Mutating a nanobody against a spider retrotransposon protein

The target is the retrovirus-related Pol polyprotein from transposon TNT 1-94 of Araneus ventricosus, possibly a single domain of it: MALNREYTVTPFDRANFSVWNRRVKAIFAAKELDSLLEKVADATNDTEVSKSKKAYAILLTSLDDKILSSSQKEDTAFKFWKALISTSKLKVL

The starting nanobody, numbered sequentially along its chain, is: QVQLQESGGGLVQAGGSLRLSCAVSGITVSTADMYWYRQAPGKQRELVAIIDDEGYISYADSAKGRFTISRDNTKNTVYLQMDNLKPEDTAVYYCNAAGRGGDYWGQGTQVTVSS

All structures and outcomes here are computed by a model, and none has been verified by measurement.

1. The first mutant combines S58T and G101S. In the nanobody's CDR2, S58 hydrogen-bonds to and rests against target T61, while G101 in CDR3 has no lasting contact. The mutant scores about level with the starting design, which remains the baseline. Threonine keeps a hydroxyl and the same contacts, which probably explains the tie. S101 finds no partner, and binder I57 gains a backbone hydrogen bond with target Y7.

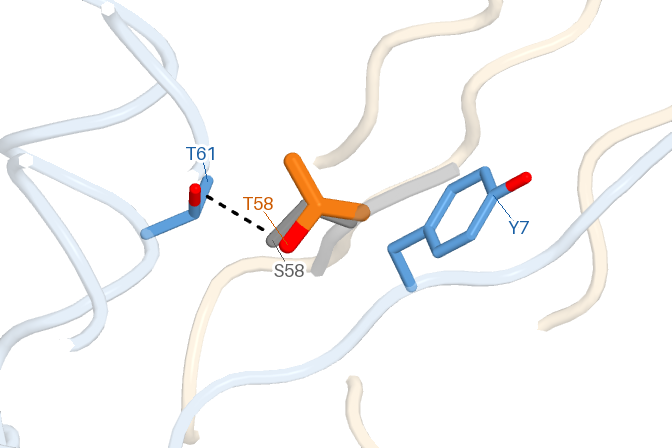
S58T beside target Y7 and T61, with the old side chain gray, the new one orange and target residues blue. Only one of the repeated predictions is pictured each time, with dashes for its possible hydrogen bonds; the text follows the consensus of the predictions, so the two can differ.

2. T31S, D52L, S58L and A98L come together. Binder T31 in CDR1 makes no steady contact, D52 in CDR2 forms salt bridges with target K31 and K54, S58 bonds to target T61, and A98 in CDR3 lies against target K53. The set is predicted to diminish binding greatly, and the model cannot place the mutant reliably. Losing a carboxylate between lysines is a plausible cause, though no mutation is isolated.

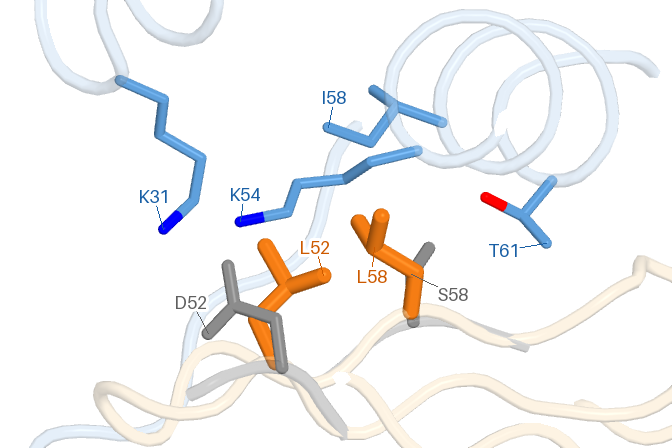
D52L and S58L overlaid on the baseline pose, with target K31, K54, I58 and T61.

3. Y35N is paired with I57T. The CDR1 residue Y35 lies against target K53 and A57 and hydrogen-bonds to the backbone of K54, while binder I57 in CDR2 touches target E6. This mutant scores far below the baseline, with no dependable binding geometry. Asparagine is probably too short to reproduce the tyrosine's contacts with the helix, and threonine offers less nonpolar surface than isoleucine.

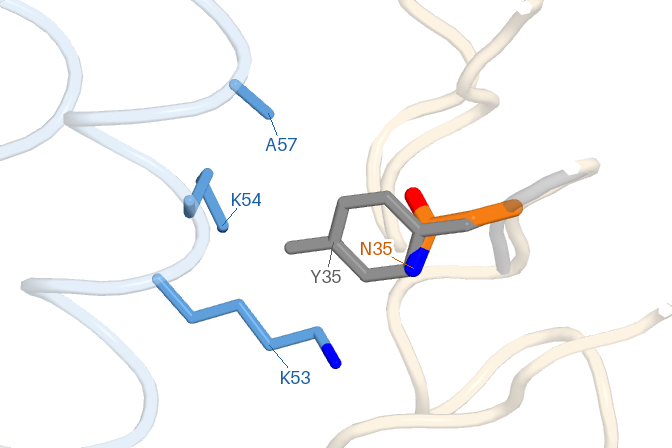
Y35N overlaid on the baseline pose, with target K53, K54 and A57.

4. S58H and A98N replace the serine bonded to target T61 and the alanine against target K53. The pair is computed to be favorable and becomes the baseline. H58 gives up the hydrogen bond but lies against target Y7, I58 and T61. N98 keeps the K53 contact and hydrogen-bonds to target S50. Binder Y56 shifts from target K31 and I58 toward R5. Broader packing, the new bond or both may account for the gain.

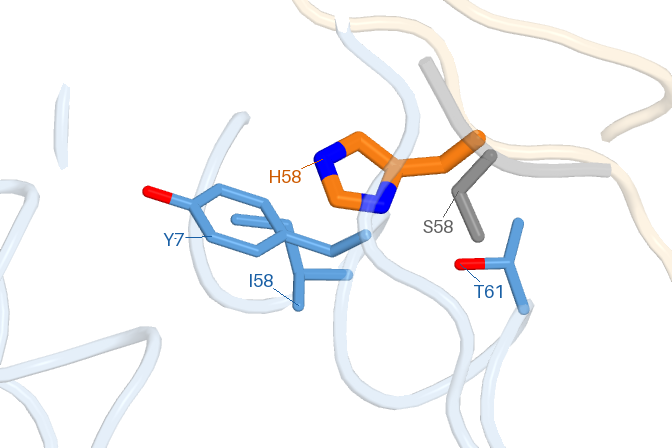
S58H among target Y7, I58 and T61.

5. Next are D52Y and N98L. Here D52 pairs with target K31 and touches K54, while N98 contacts target S50 and K53. By the model, the mutant is much less likely to bind, and its placement is uncertain. Tyrosine lacks the negative charge and leucine's side chain cannot hydrogen-bond, so either may leave a polar partner unsatisfied.

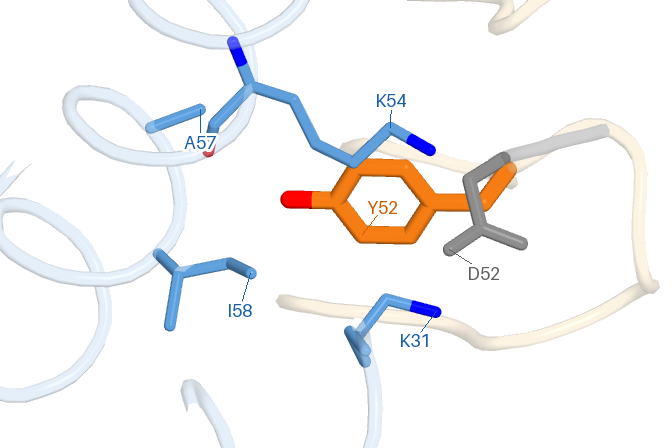
D52Y overlaid on the baseline pose, with target K31, K54, A57 and I58.

6. D52Q and I57M alter the aspartate paired with target K31 and the isoleucine whose backbone bonds to that of target R5. The combination is expected to hurt badly, and no clear complex emerges. Glutamine is polar but neutral, which suggests that polarity alone is insufficient at 52, although methionine may contribute.

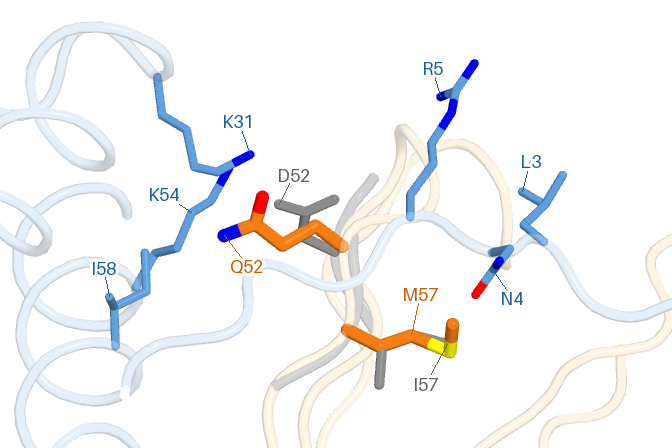
D52Q and I57M overlaid on the baseline pose, with target residues including R5, K31 and K54.

7. Y56E and Y59F both fall in CDR2, where Y56 lies against target R5 and Y7, and Y59 against target E6. This mutant scores above the baseline and replaces it. E56 forms a salt bridge with target K31 and a hydrogen bond with Y7, while F59 keeps the E6 contact. Binder I57 now also touches target E6 and bonds backbone to backbone with Y7. Added negative charge beside K31 is a likely contributor, though its effect is not separated from that of Y59F.

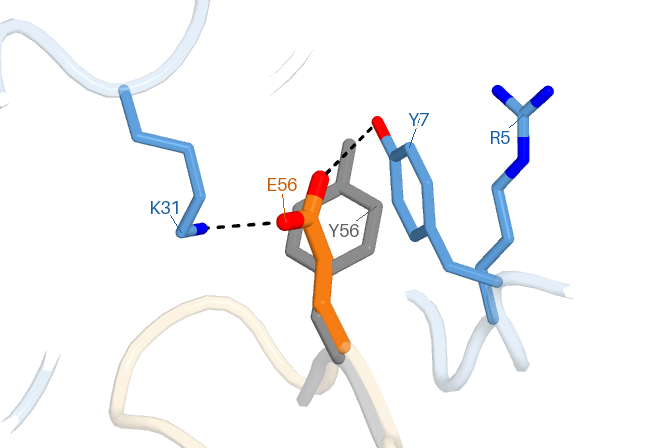
Y56E near target R5, Y7 and K31.

8. This mutant carries E54N, E56R, I57T and F59Y. Binder E54 and E56 both pair with target K31, I57 bonds to the backbone of target R5 and Y7, and F59 touches target E6. The changes are computed to be strongly unfavorable, leaving the nanobody without a settled position. Neutralizing one acid and reversing the other probably turns attraction to K31 into repulsion.

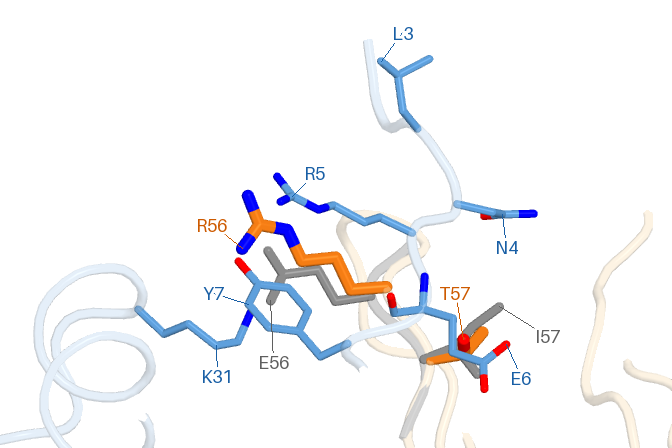
E56R and I57T overlaid on the baseline pose, with target L3 through Y7 and K31.

9. I57L and H58A in CDR2 accompany G99D and R100V in CDR3. Binder I57 runs along target R5 to Y7, and H58 contacts target Y7, I58 and T61. G99 only grazes target S50, and R100 has no steady partner. The set is predicted to boost binding and is carried forward as the baseline. L57 retains the backbone bonds and reaches target N4, V100 rests on target T47, and D99 remains peripheral. A58 still touches target Y7 and T61, while binder I50 now meets target A57, I58 and T61, perhaps using room left by histidine. This added packing may outweigh the loss of Y35's hydrogen bond and some E56 packing against target K31.

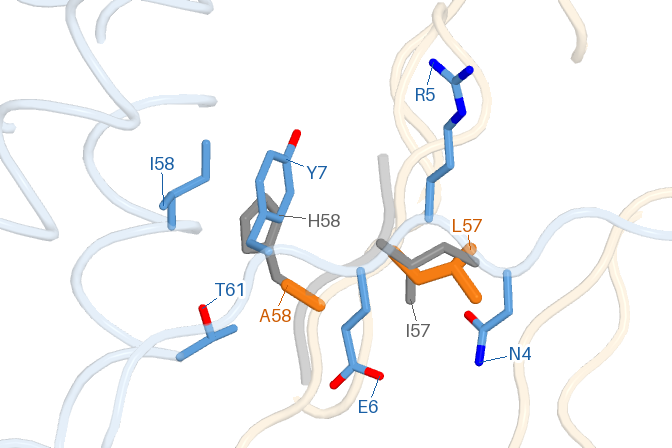
I57L and H58A with target N4 through Y7, I58 and T61.

10. D52L, A58F, F59Y and V100R are made together. D52 now hydrogen-bonds to target Y7 as well as pairing with K31 and K54. A58 touches target Y7 and T61, F59 touches target E6, and V100 touches target T47. The mutant scores below the baseline. L52 still lies against the lysines but cannot form salt bridges, and binder D53 loses its own bridge to target K54. R100 leaves T47 and merely brushes target D46 and S50. F58 adds contact with target I58, and new hydrogen bonds form to target V9 and S50, but these apparently do not compensate.

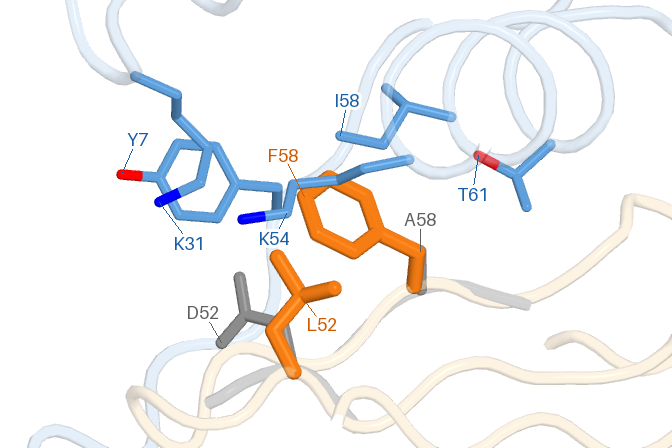
A58F and D52L with target Y7, K31, K54, I58 and T61.

11. D33I replaces the CDR1 aspartate paired with target K54, and A58H the alanine against target Y7 and T61. Together they are expected to hurt severely, and the model finds no trustworthy arrangement. Histidine was accommodated at 58 earlier, so the lost salt bridge is the likelier cause, although the surroundings have since changed.

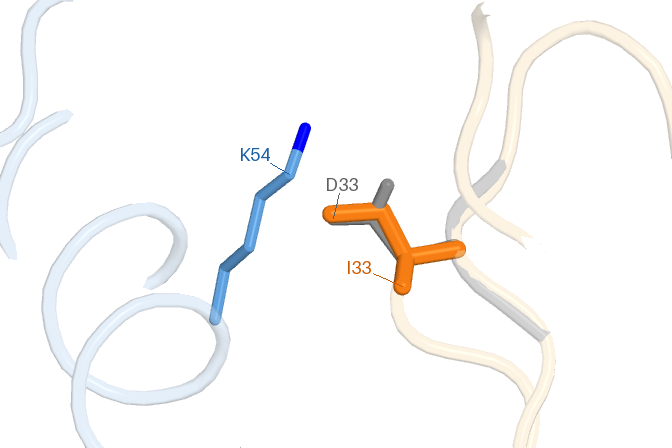
D33I overlaid on the baseline pose, with target K54.

12. D52T and N96I change the aspartate engaging target Y7, K31 and K54 and the CDR3 asparagine hydrogen-bonded to target K53. The result scores far below the baseline, with its orientation unresolved. Threonine cannot supply a charge, nor isoleucine a side-chain hydrogen bond, so the target's lysines probably lose partners.

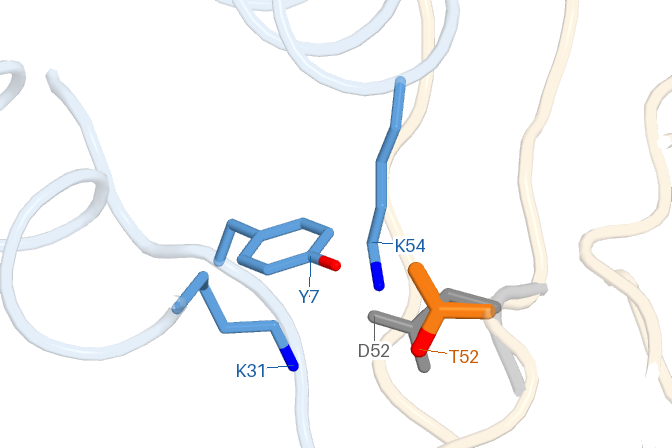
D52T overlaid on the baseline pose, with target Y7, K31 and K54.

13. D33M comes with F59L. D33 forms its salt bridge with target K54, and F59 lies against target E6. The model makes this mutant far less likely to bind and cannot position it with confidence. Like isoleucine, methionine is uncharged, which again points to a need for acid at 33. Losing the aromatic ring at 59 could also matter.

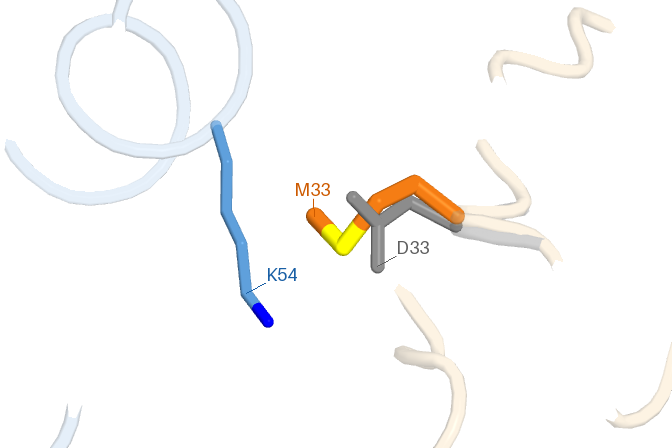
D33M overlaid on the baseline pose, with target K54.

14. E56R and L57N affect neighbors in CDR2. E56 pairs with target K31 and touches R5 and Y7, while L57 lies on target N4 and E6. They are computed to be highly unfavorable, and no reliable complex results. Arginine would bring positive charge near target K31 and R5, a probable penalty, and asparagine gives up leucine's nonpolar surface.

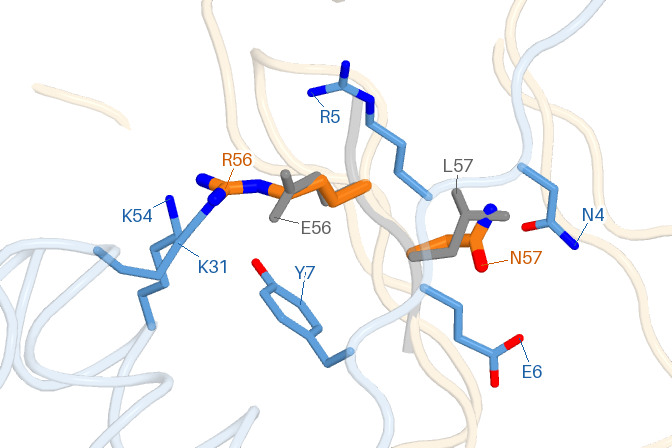
E56R and L57N overlaid on the baseline pose, with target N4 through Y7, K31 and K54.

15. Y35K and D99E replace the tyrosine against target K53 and A57 and the aspartate that grazes target S50. The pair is predicted to diminish binding sharply, leaving the binding mode undefined. Since D99E is a conservative change at the margin, the likelier problem is exchanging an aromatic ring for a positive charge beside target K53 and K54.

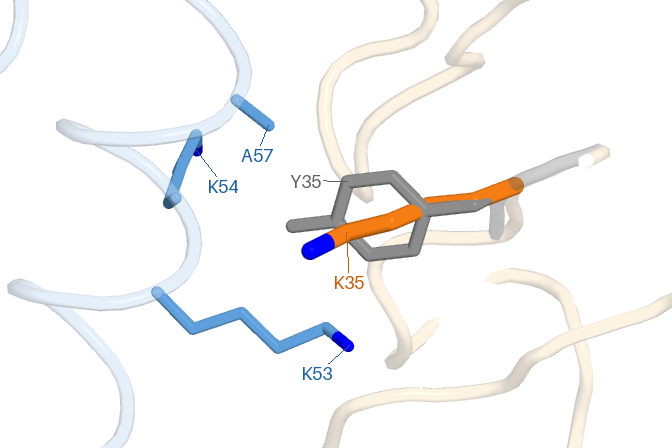
Y35K overlaid on the baseline pose, with target K53, K54 and A57.

16. D52Y and L57I alter the aspartate between target K31 and K54 and the leucine along target N4 to Y7. This mutant scores far below the baseline and has no well-defined placement. Isoleucine occupied 57 in earlier baselines, so the bulky, uncharged tyrosine is the stronger suspect.

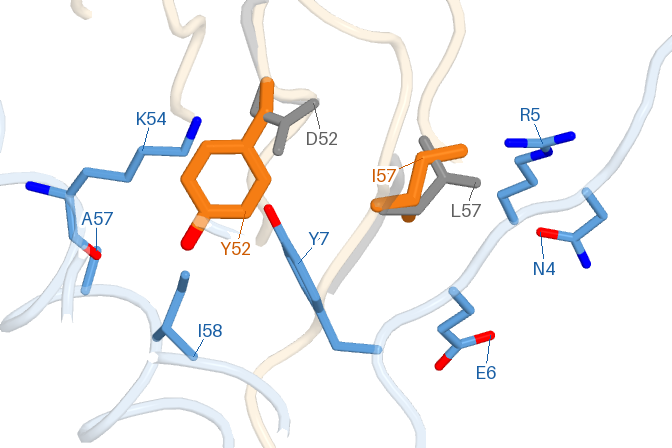
D52Y and L57I overlaid on the baseline pose, with target residues including Y7, K54, A57 and I58.

The best design overall is mutant 9, which carries Y56E, I57L, S58A, Y59F, A98N, G99D and R100V relative to the start. It scores far above the starting nanobody, although confidence in its predicted interface is only moderate. Its sequence is: QVQLQESGGGLVQAGGSLRLSCAVSGITVSTADMYWYRQAPGKQRELVAIIDDEGELAFADSAKGRFTISRDNTKNTVYLQMDNLKPEDTAVYYCNANDVGGDYWGQGTQVTVSS

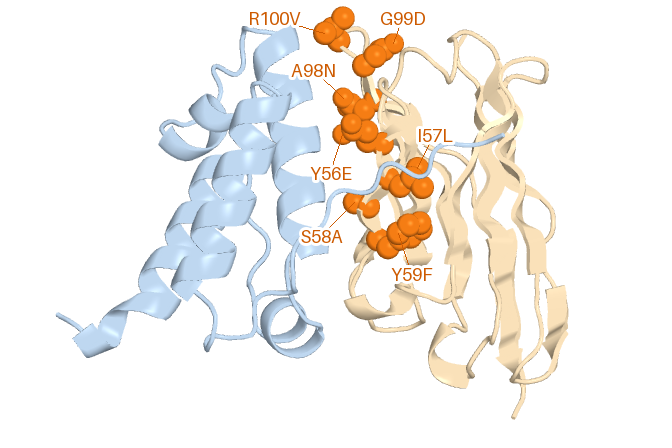
The final complex, with the target pale blue, the binder pale orange and side chains that differ from the start as orange spheres.

Against this target, the predictions favor acidic side chains facing the lysines. Binder D33, D52 and D53 pair with target K54, binder D52, E54 and E56 with target K31, and binder D103 with target K53. Position 52 has the most consistent evidence, since every mutant lacking its aspartate scores below the baseline, though always with other mutations present.

Around these charges, the predictions favor tyrosine at binder 35 and nonpolar residues at 47 and 50 against the helix bearing target A57. Leucine at binder 57, with its backbone bonded to target R5 and Y7, and phenylalanine at 59 suit the N-terminal loop. Position 58 accommodates several side chains, with alanine in the best design. In CDR3, asparagines at 96 and 98 supply hydrogen bonds to target K53 and S50, and V100 covers target T47. The changes to avoid, by the model, are removing the acids at binder 33 and 52, putting positive charge at 35 or 56, and trading those CDR3 asparagines for hydrophobic residues.